How does a small protein grip a surface that offers greasy side chains, charged groups and bare backbone side by side? The first need cover from water, while the others need polar partners to replace the water they lose. That is the problem posed here by selenoprotein B of the glycine/betaine/sarcosine/D-proline reductase family, from a Chloroflexota bacterium. Every structure and binding effect described below is computed, not measured.

The target: MTGGKLGSFEAFRKSFNYGSRTDLLFKFVGSPNVSDDEAADFFQGLLARLGDAADTGDFSDVLQHVYDAQVAGYTPKEQTGSSSGFSYDTAPWTPMAKPLSESKVALISAGGLYVHGDDPLGPDSPTQAEAIDRIGEFLRSAPVLSSIPLNTPPDEIRVRHPGYDIRGTLRDYNVVFPIDRLKELSDEGAIGELSDENYSFVGASSQKRLLAEGAPLWAEKLKDNGVDAVLLVAA

The starting minibinder, 79 residues long: SPRVTEVTARVPADALGALVPATLRVHETDDGVVAEFRLGAHISVVLQGERPEVHRVLPRILRSQRVFAADELVDEVLA

In silico complex, binder last:
Amino acid sequence: MTGGKLGSFEAFRKSFNYGSRTDLLFKFVGSPNVSDDEAADFFQGLLARLGDAADTGDFSDVLQHVYDAQVAGYTPKEQTGSSSGFSYDTAPWTPMAKPLSESKVALISAGGLYVHGDDPLGPDSPTQAEAIDRIGEFLRSAPVLSSIPLNTPPDEIRVRHPGYDIRGTLRDYNVVFPIDRLKELSDEGAIGELSDENYSFVGASSQKRLLAEGAPLWAEKLKDNGVDAVLLVAA
Amino acid sequence: SPRVTEVTARVPADALGALVPATLRVHETDDGVVAEFRLGAHISVVLQGERPEVHRVLPRILRSQRVFAADELVDEVLA
Repeated sequence: MTGGKLGSFEAFRKSFNYGSRTDLLFKFVGSPNVSDDEAADFFQGLLARLGDAADTGDFSDVLQHVYDAQVAGYTPKEQTGSSSGFSYDTAPWTPMAKPLSESKVALISAGGLYVHGDDPLGPDSPTQAEAIDRIGEFLRSAPVLSSIPLNTPPDEIRVRHPGYDIRGTLRDYNVVFPIDRLKELSDEGAIGELSDENYSFVGASSQKRLLAEGAPLWAEKLKDNGVDAVLLVAA
Repeated sequence: SPRVTEVTARVPADALGALVPATLRVHETDDGVVAEFRLGAHISVVLQGERPEVHRVLPRILRSQRVFAADELVDEVLA
């Protein structure tokens, strides 16, 4: 919606996909996989169920409606499925050098994390709100790696990512950067050890961008650090 | 014969507790497995390892992403 004036339904729908909303709730509403009629039906059903929930205090039907709409909205249709069809079943797999229990594991996350005072975009970097407003410009650039040393104090980890709702990450970075889970697994012997250097970047995209643009730039860093295996987490 | 196993499940996600469709896809390789977890249409986690090791590690990572049925999902595919 542009400025509270009467706008087109198309403009309203686009406001859910990227950019103009801080929470990016119901992102599927802006998806090209969802028609105008489907979006309108979703909102009509939502309002009806919210009305019922306001009387009963029971939001189960609201949650079910949202879930069903997300399933329908994320299921590719034939005319819209080609741009995100990348998968690992068509790529050559590197033979495993050794078991995970004997491996040095590094974490790479597309969750937009960085260390306080060490923002990879420098001192004039955009705020979260500015990044949301300029999401297209922000995400068209090559990924910029943020180094997150293993011993980084938890309260020095920061997040900026215009492509998802970061409120969960602000409360617990492990939702997109599960370093503490990996520390637990290392203590338990499930993985050999953790890399001293782990990484994050802002990624709005799938493994396709990681393979085409990110992985070649990062492979030398991982090799130099003696990393045997990588856990990839996207947002 | 398929070397890929896929399970679709309803899992709680995000701050609203909304159920989000999730898919765990497992490719068998000569050396082990590659597990791909998708939340909605987006690949969220990729992990390679021997089957018993991925079975042990993956639920911990998925619970971190608020996939509360992670043990059940992984057991269906990797156990």

The binder's fourth strand pairs with the target, S44 and V46 making backbone hydrogen bonds to target A234 and L232. Its second and third strands cover target W93, and its first helix reaches target E184 and E188. Each variant is built on, and compared with, the best design so far, called the template.

## Variant 1: E36R

Does the E36R variant gain or lose affinity for the target?

Result: It loses a great deal of predicted affinity. Binder E36, on the third strand, rests against target Y88; with arginine there, no reliable binding arrangement emerges. Either the reversed charge or the longer side chain could be responsible.

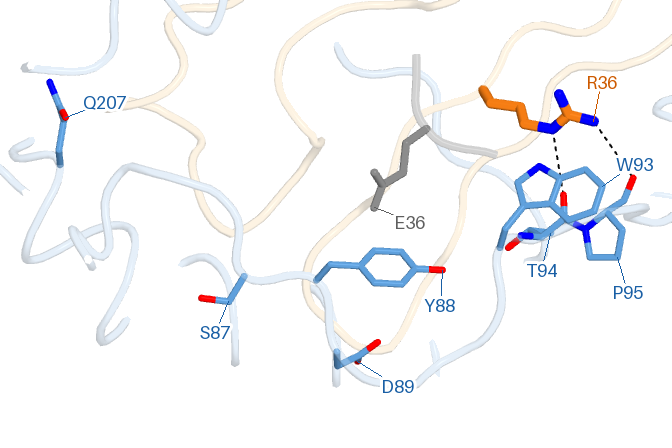
E36R, with the old side chain gray, the new one orange and target residues, including Y88, D89 and W93, blue. Only one of the repeated predictions is pictured each time, with dashes for its possible hydrogen bonds; the text counts only contacts that most of the models share.

## Variant 2: E36K

Does E36K leave binding intact?

Result: No, it severely impairs predicted binding. Lysine also replaces the contact with target Y88 with an uncertain complex. Two different cations behaving alike suggests that positive charge is unwelcome here, and E36 stays.

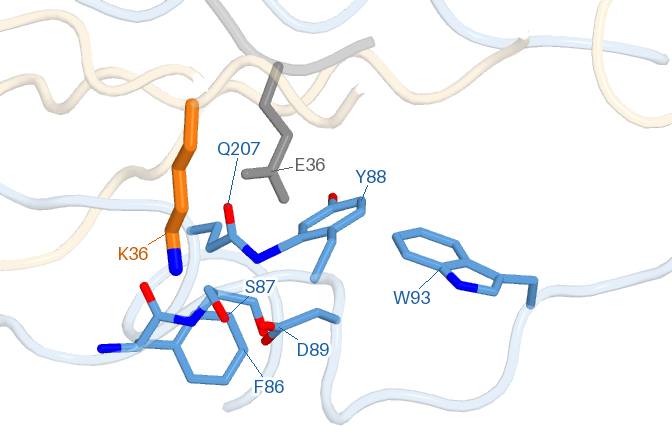
E36K, overlaid on the earlier design's pose, near target Y88, D89 and W93.

## Variant 3: P12Y

What happens to binding in the P12Y variant?

Result: It is predicted to go up, and this becomes the template. Neither residue at this first-strand position keeps steady contact with the target. Elsewhere, binder L16 takes over from A41 against target Y74, and binder Q65 gains a hydrogen bond to the backbone of target A234. Proline lacks the amide hydrogen used in strand pairing, so replacing it may help indirectly by settling the binder's sheet.

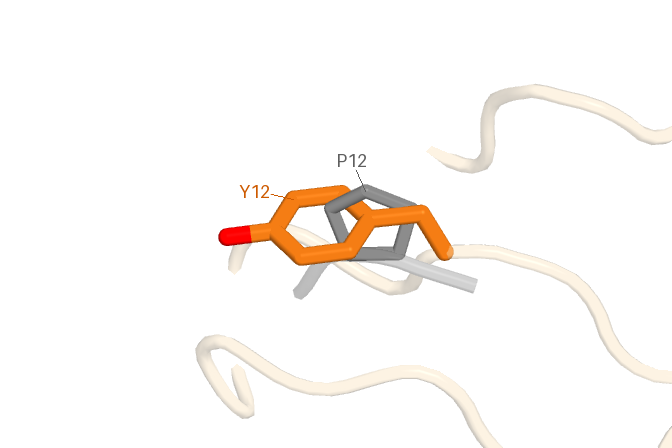
P12Y, with no target residue close enough to draw.

## Variant 4: V46M, E50W, R66F

Are V46M, E50W and R66F together harmful or helpful to the complex?

Result: Very harmful, by prediction. In the template, binder V46 pairs with and leans on target L232, binder E50 grazes target P99, and binder R66 lies against target V175. With three bulky hydrophobic replacements, the binder cannot be placed with confidence. Crowding is plausible, but no single change can be blamed.

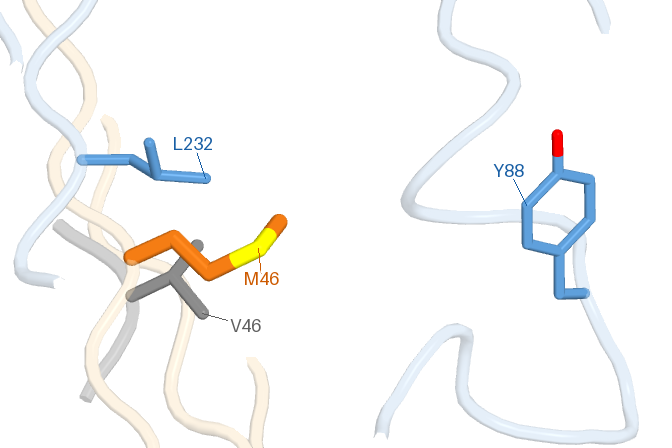
V46M beside target Y88 and L232.

## Variant 5: Y12P, E36R, V46T

Is affinity gained or lost with Y12P, E36R and V46T?

Result: Much of the predicted affinity is lost, and no dependable complex emerges. Y12P undoes the earlier gain, and E36R, near target Y88, is already damaging alone. V46T brings a hydroxyl to a side chain that meets target L232, but in this company its effect is unreadable.

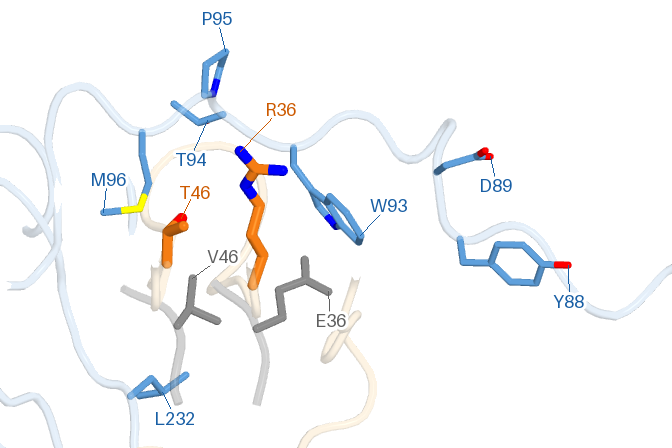
V46T and E36R with target Y88, W93 and L232.

## Variant 6: H27Y, I61V

Do H27Y and I61V leave binding intact?

Result: Yes, they improve predicted binding, and both enter the template. On the second strand, binder H27 only brushes target Y88 and D89, whereas tyrosine settles against target Y88, P92 and W93. Binder P2 also reaches that tryptophan. In the helix, the shorter V61 keeps target L231 but gives up target P178. A larger ring plausibly suits the aromatic, proline-containing patch, although neither change is tested alone.

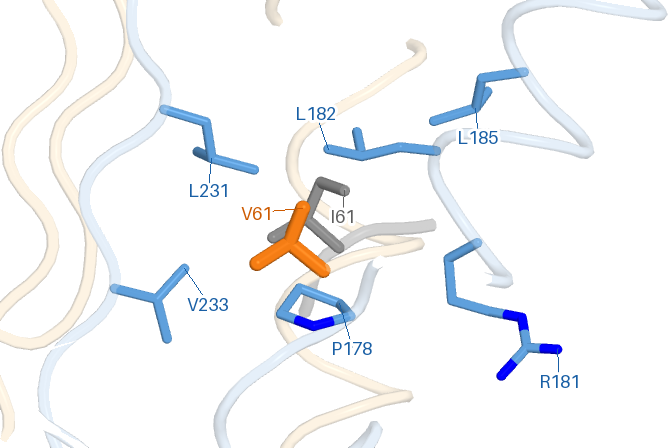
I61V among target P178, L185 and L231.

## Variant 7: Q48E

What happens to binding with Q48E?

Result: It is expected to fall sharply. Binder Q48, on the fourth strand, touches target M96 and hydrogen-bonds to the backbone of target T94; the glutamate variant has no well-defined placement. The shapes are nearly identical, so the likely cost is losing a hydrogen-bond donor or partly burying a charge.

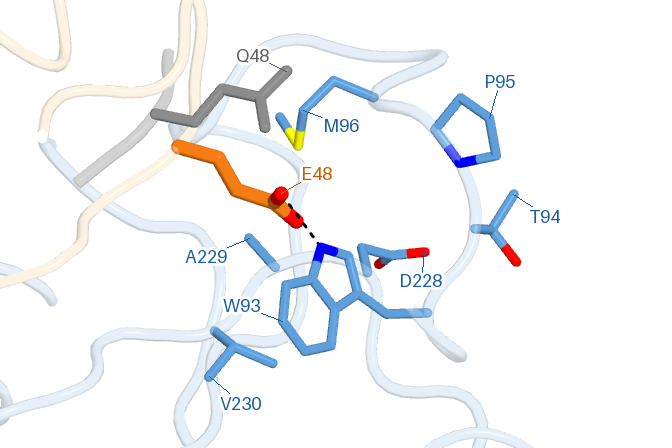
Q48E near target T94, P95 and M96.

## Variant 8: P2E, V46T, Q65M

Do P2E, V46T and Q65M harm or help the complex?

Result: They greatly harm the modelled complex, leaving its arrangement uncertain. Binder P2 covers target A91 and W93, and binder V46 meets target L232, so two nonpolar contacts receive polar replacements. Binder Q65 lies on target V233 and bonds to the backbone of target A234, a polar role that methionine fills poorly. Any of these mismatches could matter.

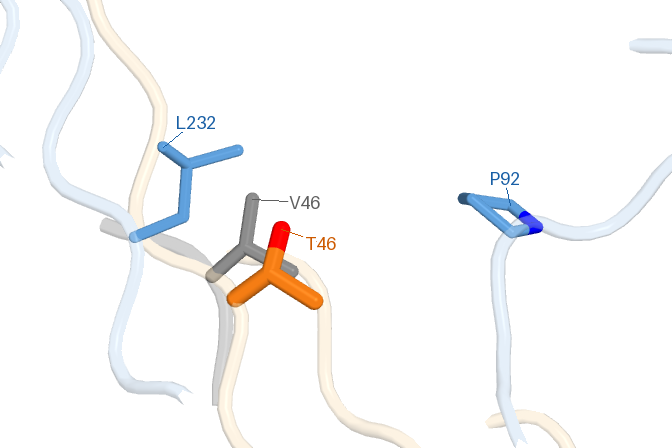
V46T with target P92 and L232.

## Variant 9: R60F, Q65M

Does a helix carrying R60F and Q65M bring more affinity or less?

Result: Far less, as computed, with no convincing placement on the target. Binder R60 both rests on target L185 and forms a salt bridge with target E188. Phenylalanine could do only the first job, and methionine again lacks the amide of binder Q65. The loss of these polar links is a reasonable explanation, though their shares are unknown.

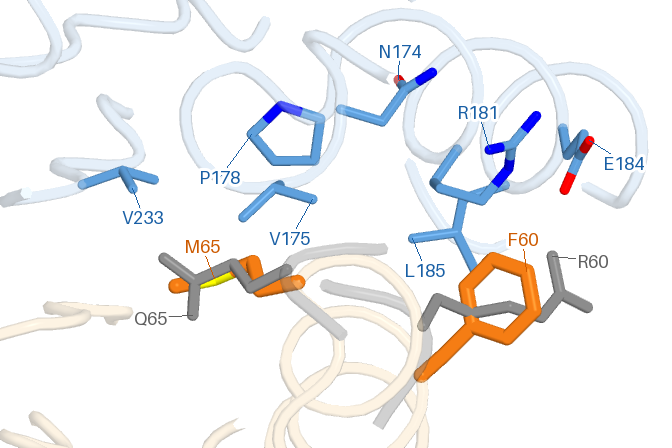
R60F and Q65M with target R181, E184, L185 and V233.

## Variant 10: S64A, Q65P

Does binding remain intact with S64A and Q65P?

Result: No, predicted binding is badly impaired. Binder S64 hydrogen-bonds to the backbone of target N174 and touches target R181; alanine merely sits against target N174 and V175. Binder P65 meets target D172 instead of V233 and A234, and binder Y27 leaves target Y88. Binder V61 gains target P178, but that apparently cannot repay two lost hydrogen bonds and possible distortion of the helix by proline.

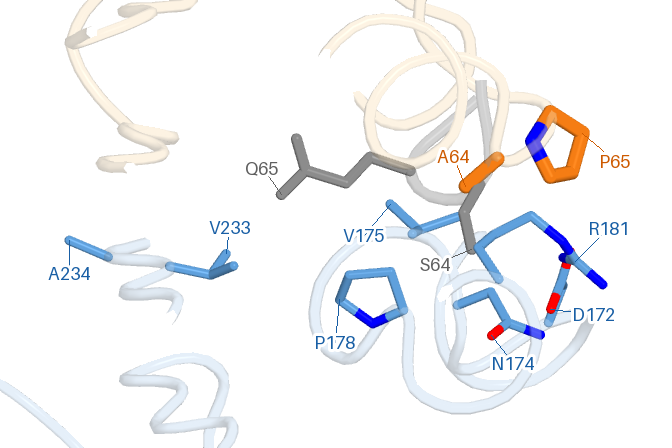
S64A and Q65P near target D172, N174, V175 and A234.

## Variant 11: P52A

What does P52A do to binding?

Result: Predicted binding goes down. Neither residue at this helix position steadily touches the target, although binder Y27 loses its contact with target Y88. The contacts offer no direct explanation; perhaps proline helps shape the beginning of the helix.

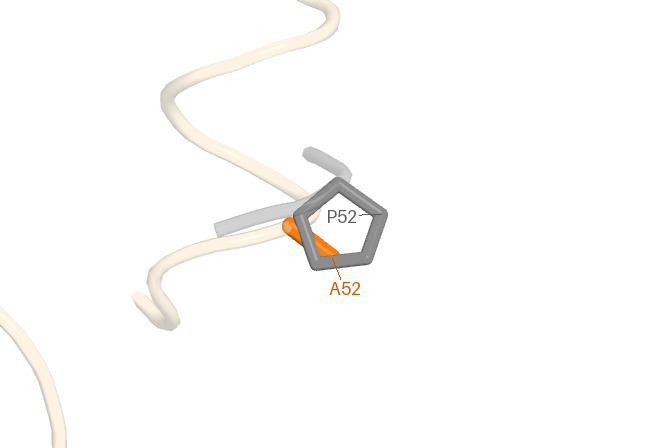
P52A, with no target residue near enough to be shown.

## Variant 12: S1G, D31E, E36D

Is the combination of S1G, D31E and E36D harmful or helpful?

Result: It is predicted to be very harmful. Binder G1 loses serine's faint touch on target Y88. In a binder loop, E31 presses on target P95, which aspartate only skims, while binder D36 remains marginal near target Y88. Farther off, binder P2 leaves target W93 and binder Q65 loses its bond to target A234, suggesting that these mild-looking changes together shift the wider fit.

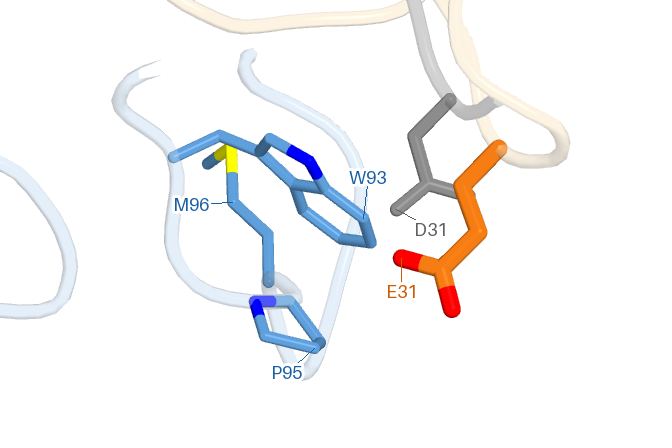
D31E beside target W93, P95 and M96.

## Variant 13: E36D, V46I, E53Q

Does affinity rise or fall with E36D, V46I and E53Q?

Result: Computed affinity falls. Binder I46 preserves the pairing with target L232, while binder D36 has no lasting contact. In the helix, E53 accepts hydrogen bonds from the backbone of target L100 and S101; glutamine stays close but makes neither. Binder E50 picks up a bond to target L100, yet binder P2 and V61 lose target W93 and L231, respectively. A carboxylate probably suits this loop better, though E53Q is not isolated.

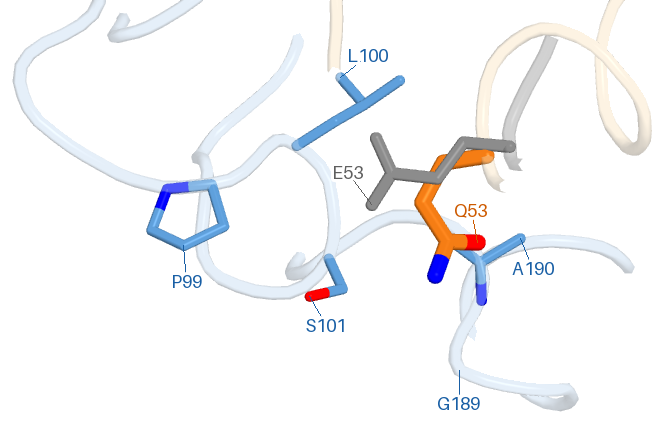
E53Q with target P99, L100, S101 and A190.

## Variant 14: L47Y

Does L47Y leave binding intact?

Result: No, it is predicted to weaken binding drastically. Binder L47, on the fourth strand, nestles against target L231, and with tyrosine no trustworthy complex appears. This hydrophobic spot may have neither room for the ring nor a partner for its hydroxyl.

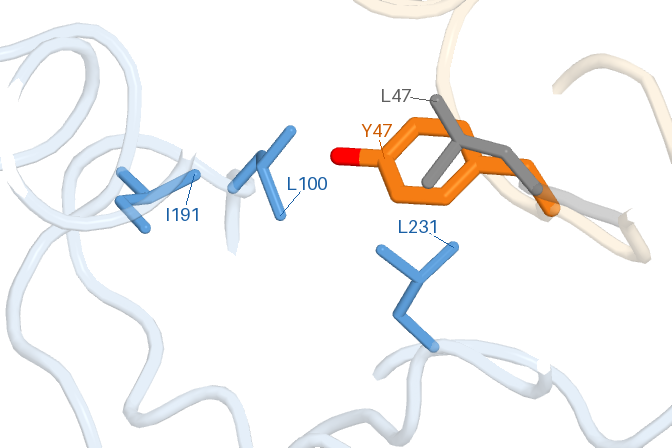
L47Y among target L100, I191 and L231.

## Variant 15: T29R, V34L, E50H

What happens to binding with T29R, V34L and E50H?

Result: It is predicted to rise, and all three changes are kept. On the second strand, binder T29 simply touches target W93; arginine also bonds to that residue's backbone and reaches target P95. Binder L34 and H50 retain their predecessors' contacts with target W93 and P99. Binder A18 gains target Y67 and binder D31 closes on target P95, while binder P2 leaves the tryptophan. Arginine's long stem and hydrogen-donating tip seem well matched to this loop, but credit belongs to the set.

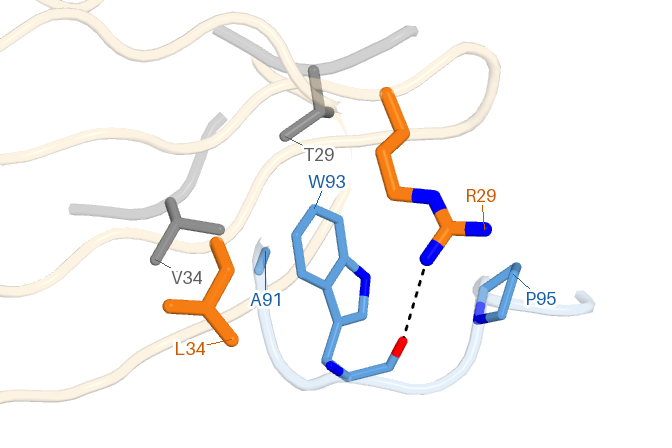
T29R and V34L around target A91, W93 and P95.

## What does this target want?

The best design carries P12Y, H27Y, T29R, V34L, E50H and I61V, and is predicted to bind far better than the starting one.

Its sequence: SPRVTEVTARVYADALGALVPATLRVYERDDGVLAEFRLGAHISVVLQGHRPEVHRVLPRVLRSQRVFAADELVDEVLA

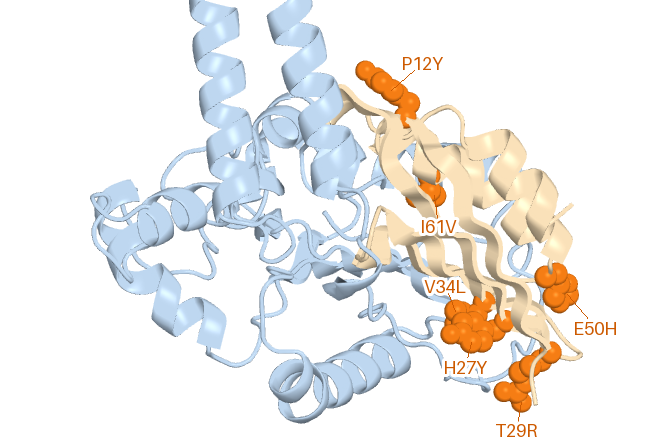
The whole final complex, with the target pale blue, the binder pale orange and side chains that differ from the start as orange spheres.

The predictions favor a binder strand that pairs with target A234 and L232 through S44 and V46. Along that strand, they prefer leucine to tyrosine at 47 and a neutral amide to an acid at 48. Around target W93, they favor a broad cover: an aromatic ring at binder position 27, arginine at 29 and an aliphatic side chain at 34, each introduced alongside other changes.

On the binder's helix, the favored pattern is a small hydrophobe at 61 against target L231, surrounded by polar anchors. Binder E53, S64 and Q65 bond to target backbone, while binder R56 and R60 meet target glutamates. Away from the interface, the preference is for tyrosine over proline at binder position 12, yet proline over alanine at 52.

The predictions argue most directly against a cation at binder position 36, an acid at 48 and tyrosine at 47. On the less specific evidence of combined changes, they also favor leaving binder V46 and the helix's hydrogen-bonding side chains in place.